Target, At2g32090/F22D22.16 from Mesangiospermae (possibly one domain of the protein): MASLGHIARESSDITRLAQFYKEVFGFEEIESPDFGDLQVVWLNLPGAFAMHIIQRNPSTNLPEGPYSATSAVKDPSHLPMGHHICFSVPNFDSFLHSLKEKGIETFQKSLPDGKVKQVFFFDPDGNGLEVASRS

Starting design, a 65-residue minibinder: MTDEELEELEREFVRELPEAAAFFREKFGAYAAFRRKKGPSKQQDEHFVPLMETIAGRFAEAARQ

Modelled complex:
């Protein structure tokens, strides 16, 4: 049986991205050494998986990956047909309220029978996200 | 992992990518010093090792270009 080990991200602002996942999803920061020109943030979602964030910094001698993890679209209403990662949360309505208090643009939907609630949004780097709840 | 396994892993990275040996010796050195100060941690090892693998892949790709 497979399980999710980690998700990797290269970010132009690792402090901003890490703070988002800590505040929105409850990721915990794992202390890392000072690697000098290699700047990272190590996050764990307790009981689930890790997130590895590497600072994009073209001014160093480190080779950088040519790839971006950002979505081509900026409208959350397009995420149901796009790449995203879905999280489950204990209380959908409370979570949705917290997103709105943070000023995060969202697109909400439910299945026609109303038994599934979904909200789509982006992280600060433009990676697609969903939170869903089934009643 | 043990300190001995960490040292062996460093030697593997340096052997596989000799053009980046100074980088890997530096980062493994920093991590080894960190581990001596904080104690070993499976969680931190599970972050450090994939980080080194990612960077090794970037060096290898850059060498092909």
């Amino acid at each position: 049986m497979a399980s999710l080990g980690h998700i990797a991200r290269e970010s132009s602002d690792i402090t901003r991205l890490a703070q988002f996942y800590k505040e929105v999803f409850g990721f915990e920061e794992i202390e890392s050494p000072d690697f000098g020109d290699l700047q990272v943030v190590w996050l764990n979602l307790p009981g689930a998986f890790a997130m590895h964030i590497i600072q994009r910094n073209p001014s160093t001698n480190l080779p950088e990956g040519p790839y971006s993890a950002t979505s081509a679209v900026k409208d959350p209403s397009h995420l149901p047909m796009g790449h995203h990662i879905c999280f489950s949360v204990p209380n959908f309505d409370s979570f949705l309220h917290s997103l709105k208090e943070k000023g995060i643009e969202t697109f909400q939907k439910s299945l026609p029978d109303g038994k599934v609630k979904q909200v789509f949004f982006f992280d600060p780097d433009g990676n697609g996200l969903e939170v869903a709840s089934r009643s | 992992m043990t300190d001995e396994e960490l040292e062996e892993l460093e030697r593997e990275f340096v052997r596989e990518l000799p053009e980046a040996a100074a980088f890997f010796r530096e980062k493994f050195g920093a991590y080894a010093a960190f581990r001596r100060k904080k104690g070993p941690s499976k969680q931190q090892d599970e972050h450090f090792v994939p980080l080194m693998e990612t960077i090794a892949g970037r060096f290898a790709e850059a060498a092909r270009q």

The site spans target strands carrying H6, E10, V40, W42, H52 and I54, with loops running from I30 to L38 and from N61 to G65. The binder's second helix lies mainly along the first of these loops, while its third crosses the strands and reaches the other.

All structures here are computed, and every verdict on binding is a prediction drawn from scoring the modeled interface. Each step makes one substitution in the parent, the best design so far, and is compared with it.

## Step 1: H47→R

H47→R, in the third helix, is far inferior by the score. The histidine rests against target W42, L43 and H52 and hydrogen-bonds to N44 and H52. Arginine reaches target I30 but gives up L43 and the hydrogen bonds. A long, charged chain seems a poor replacement for a compact ring here.

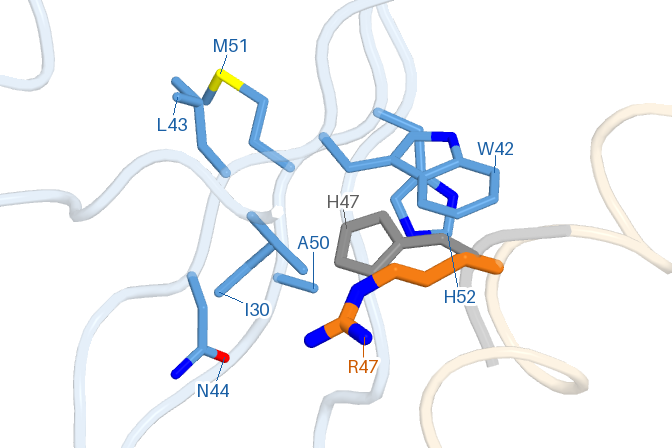
H47→R near target I30, W42, N44 and H52, with the old side chain gray, the new one orange and target residues blue. Here and below, any dashes link polar atoms that lie close in one sampled model; the text counts only contacts that most of the models share.

## Step 2: H47→W

With H47→W, the design is again far inferior by the score. No reliable bound arrangement emerges, so there are no new contacts to compare. The double ring may be too bulky for the space beside target W42 and H52.

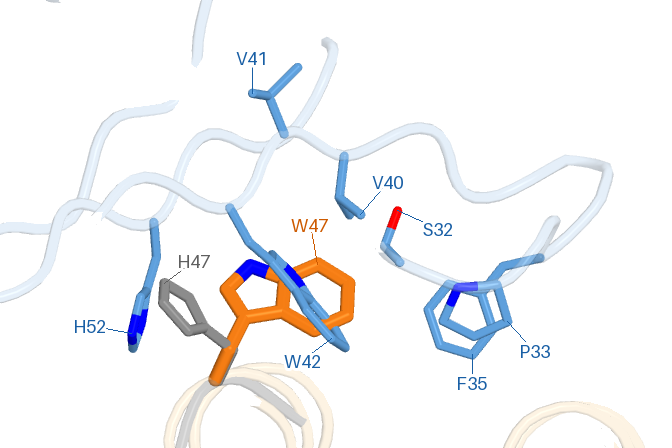
H47→W laid onto the parent's pose, near target F35, W42 and H52.

## Step 3: A20→N

A20→N is superior by the score and becomes the parent. Neither residue makes lasting contact with the target from this binder loop, so the interface does not explain the gain. Asparagine might suit the loop's own shape.

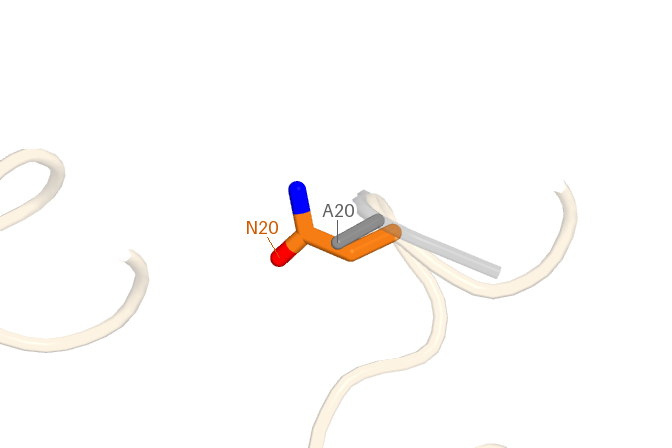
A20→N, with no target residue close enough to be drawn.

## Step 4: I55→L

The score puts I55→L about level with the parent, which keeps its isoleucine. Both side chains touch target L38 from the third helix, and the variant adds a hydrogen bond from the backbone of binder E46 to target H52. Either hydrophobic shape appears to serve.

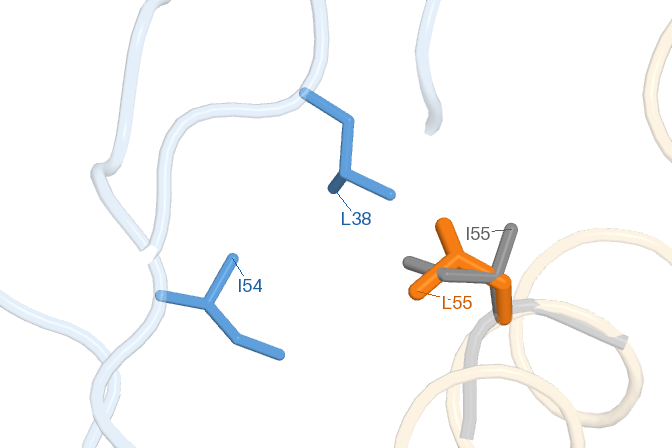
I55→L beside target L38 and I54.

## Step 5: F23→E

F23→E, in the second helix, proves inferior by the score. Phenylalanine leans on target L62, whereas glutamate finds no stable partner. Binder R58 also slips off target P63, E64 and G65, though it gains a hydrogen bond to the backbone of target Q55. The lost hydrophobic contact may help hold the binder against this loop.

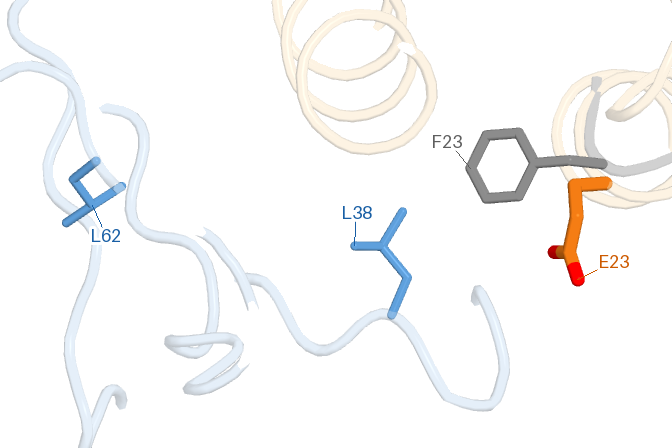
F23→E near target L38 and L62.

## Step 6: R58→F

By the score, R58→F is far inferior. From the third helix, arginine forms a salt bridge with target E10 and runs along P63, E64 and G65. Phenylalanine keeps only P63, and binder L51 loses target F35 and V40. An uncharged ring cannot replace the ion pair, a likely part of the cost.

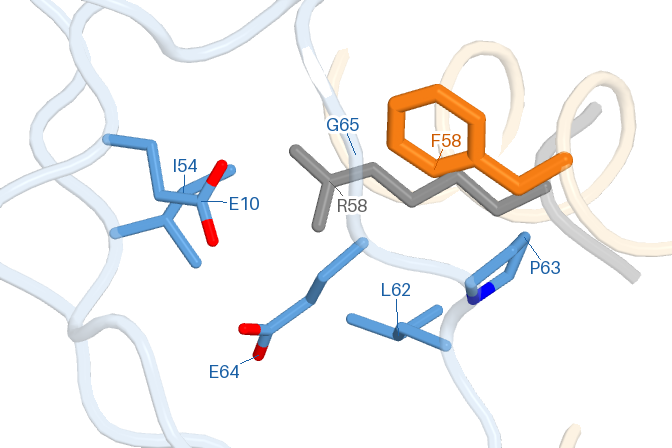
R58→F among target E10, P63, E64 and G65.

## Step 7: L51→E

L51→E leaves the design far inferior by the score. This third-helix leucine sits in a hydrophobic patch of target F35, L38, V40 and I54. Glutamate hydrogen-bonds to target W42 but retains only V40 from the patch. That bond probably cannot repay the lost packing and the cost of placing a charge among nonpolar groups.

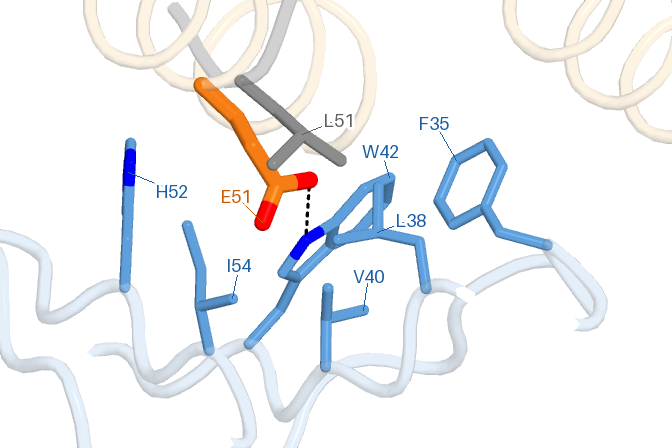
L51→E among target F35, L38, V40, W42 and I54.

## Step 8: Q43→R

The Q43→R variant is inferior by the score. Glutamine, in the third helix, only grazes target I30 and N44, while arginine makes a salt bridge with target E28. The contacts do not account for the decline, but they show that an added ion pair need not improve predicted binding.

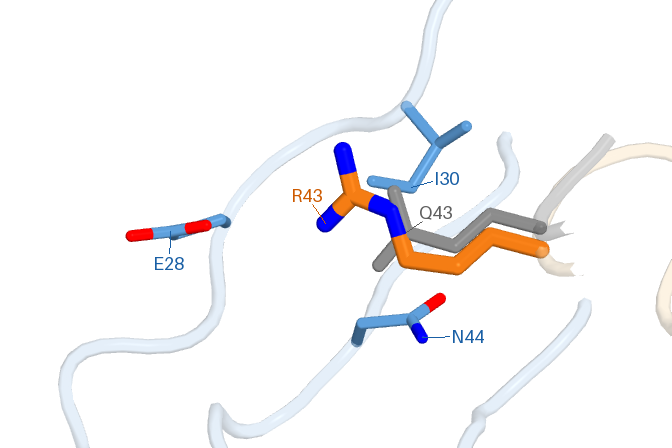
Q43→R near target E28, I30 and N44.

## Step 9: L51→I

L51→I is inferior by the score, though less so than glutamate. Isoleucine keeps target I54 but trades F35, L38 and V40 for W42 and H52. Binder K27 also loses its contact with target L38. Hydrophobicity alone seems insufficient: branching next to the backbone may keep isoleucine from filling the patch as leucine does.

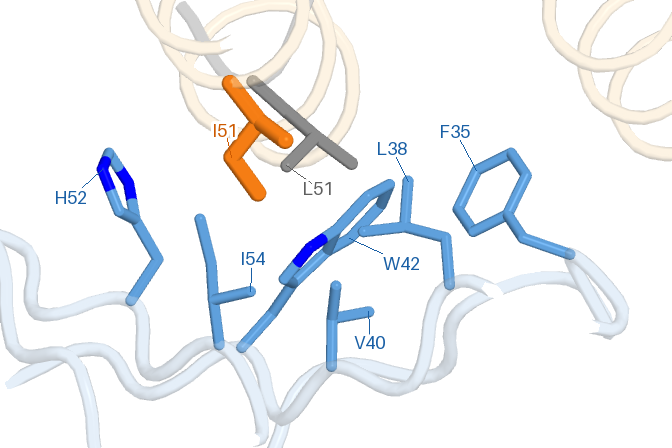
L51→I among target F35, L38, V40, W42, H52 and I54.

## Step 10: Q44→L

For Q44→L, the result is far inferior by the score. This third-helix glutamine lies against target I30 and W42 and hydrogen-bonds to the backbone of E31. Leucine keeps only W42. Although binder Q43 and H47 pick up target I30, binder Y31 loses target P33. The glutamine's amide probably anchors the target loop in a way leucine cannot.

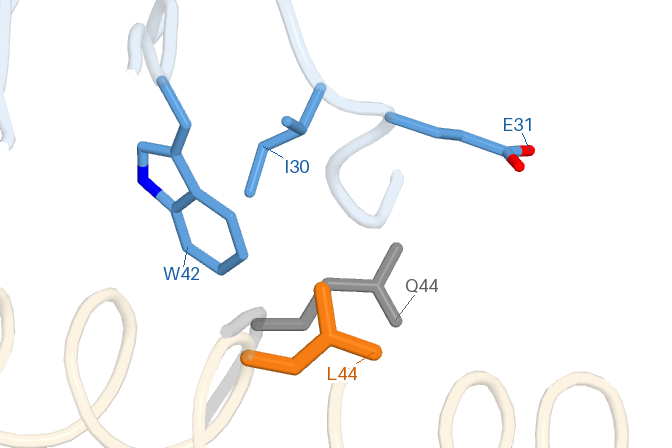
Q44→L beside target I30, E31 and W42.

## Step 11: R58→L

R58→L comes out far inferior by the score. Like phenylalanine, leucine touches only target P63, giving up the E10 salt bridge and the contacts with E64 and G65. Binder E26 also ends up near the like-charged target D37. Together, the two substitutions suggest that this position needs arginine's reach and positive charge.

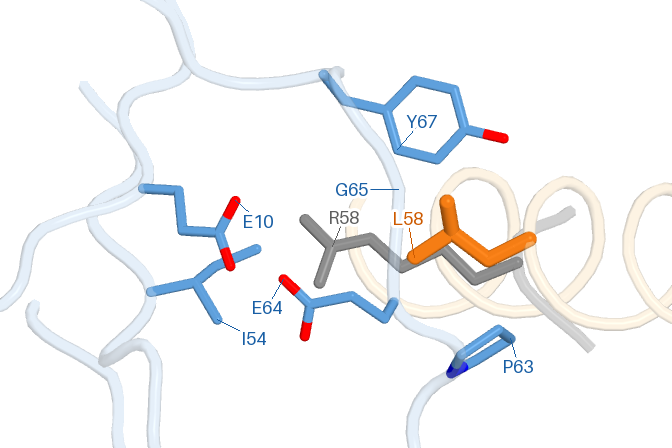
R58→L near target E10, P63, E64 and G65.

## Step 12: H47→F

H47→F is superior by the score and is carried forward with N20 as the new parent. Phenylalanine keeps target W42, L43 and H52 and adds I30 and A50, but cannot make histidine's hydrogen bonds. Binder Q43 settles against target I30, while binder Y31 and I55 lose target W42 and L38, respectively. Given the arginine and tryptophan results, a snug single ring seems to matter more than polar bonds.

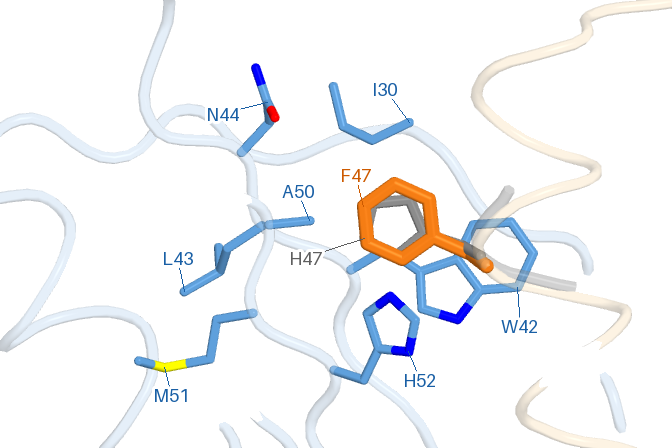
H47→F among target I30, W42, L43, A50 and H52.

## Step 13: K27→M

K27→M scores about the same as the parent, so lysine stays. Methionine preserves this second-helix position's packing against target F35 and L38, but drops the D37 salt bridge and the hydrogen bond to the F35 backbone. Binder I55 regains target L38. The lysine's hydrocarbon stretch may be its useful part, or the regained contact may offset the losses.

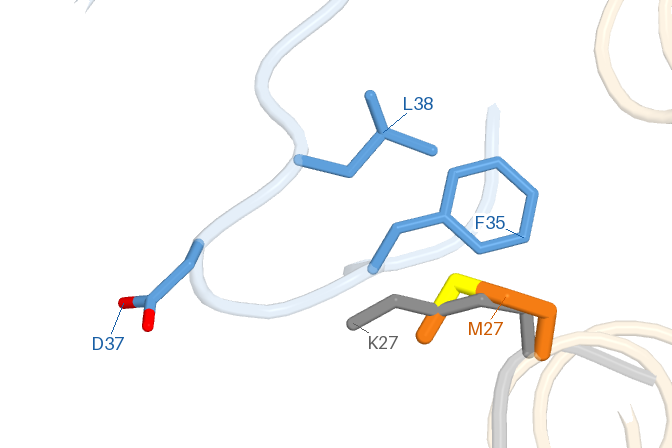
K27→M beside target F35, D37 and L38.

## Step 14: A30→S

A30→S, also in the second helix, is far inferior by the score. Alanine's methyl group meets target F35, and with serine the complex cannot be modeled with confidence. A hydroxyl may be unwelcome against that ring, or serine may weaken the helix.

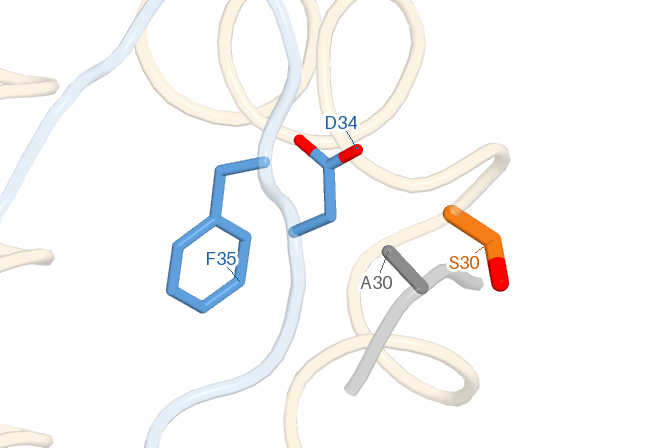
A30→S laid onto the parent's pose, near target D34 and F35.

## Step 15: K38→F

The score rates K38→F far inferior. In the parent, this second-helix lysine forms a salt bridge with target E31, while the variant has no dependable placement on the target. Losing the ion pair is a plausible cause, though the added hydrophobic bulk could also be responsible.

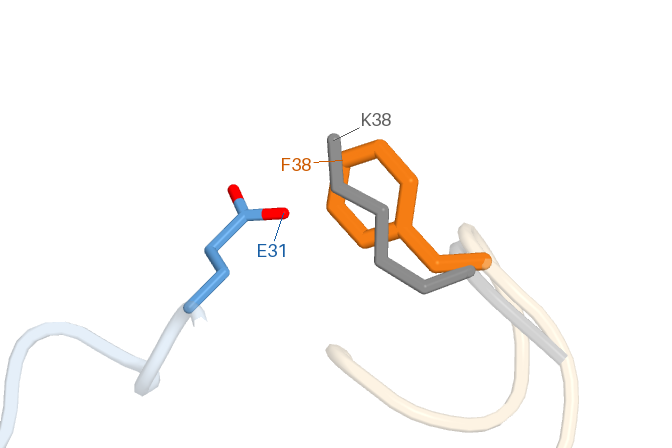
K38→F laid onto the parent's pose, beside target E31.

## Step 16: F47→V

F47→V is far inferior by the score. Valine touches only target W42, leaving I30, L43, A50 and H52. Binder L51 shifts from target F35 toward W42 and H52, and binder F23 loses target L62. Valine appears too small to span the space that the ring fills.

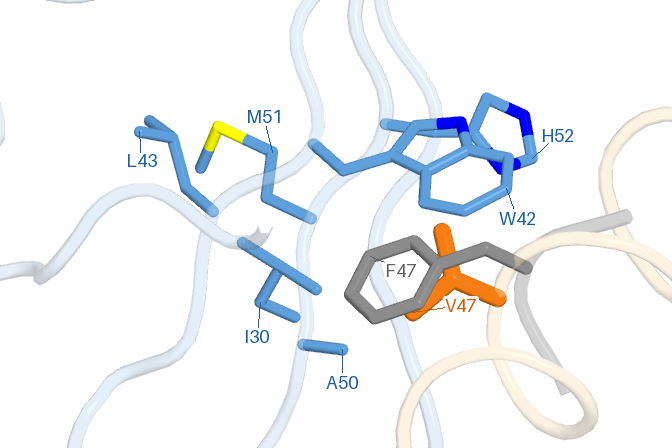
F47→V among target I30, W42, L43, A50 and H52.

## The resulting design

The best design comes from step 12 and carries A20→N and H47→F. It is far superior to the start by the score, and its interface is predicted with confidence.

Final sequence: MTDEELEELEREFVRELPENAAFFREKFGAYAAFRRKKGPSKQQDEFFVPLMETIAGRFAEAARQ

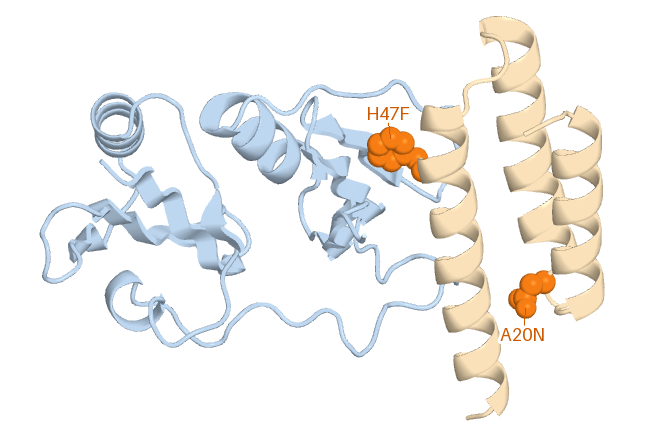
The whole final complex, with the target pale blue, the binder pale orange and the side chains that differ from the start as orange spheres.

## What this target wants

The predictions favor a hydrophobic center with specific polar contacts around it. Binder position 47 does best with a single aromatic ring beside target W42 and H52, phenylalanine ahead of histidine. Position 51 favors leucine in the patch of target F35, L38, V40 and I54. Binder A30 against target F35 and binder F23 against target L62 are best kept nonpolar.

Around that center, the models favor binder R58 paired with target E10, binder K38 with target E31, and binder Q44 bonded to the backbone of target E31. Position 55 accepts leucine and position 27 methionine. Asparagine is preferred at position 20, for reasons the contacts leave open.

The predictions argue against hydrophobic replacements at binder positions 38, 44 and 58, glutamate at 23 or 51, isoleucine at 51, serine at 30, and a much larger, smaller or charged side chain at 47. Salt bridges need judging one by one: swapping K27 for methionine costs little in the models, and adding one through arginine at 43 leaves predicted binding weaker.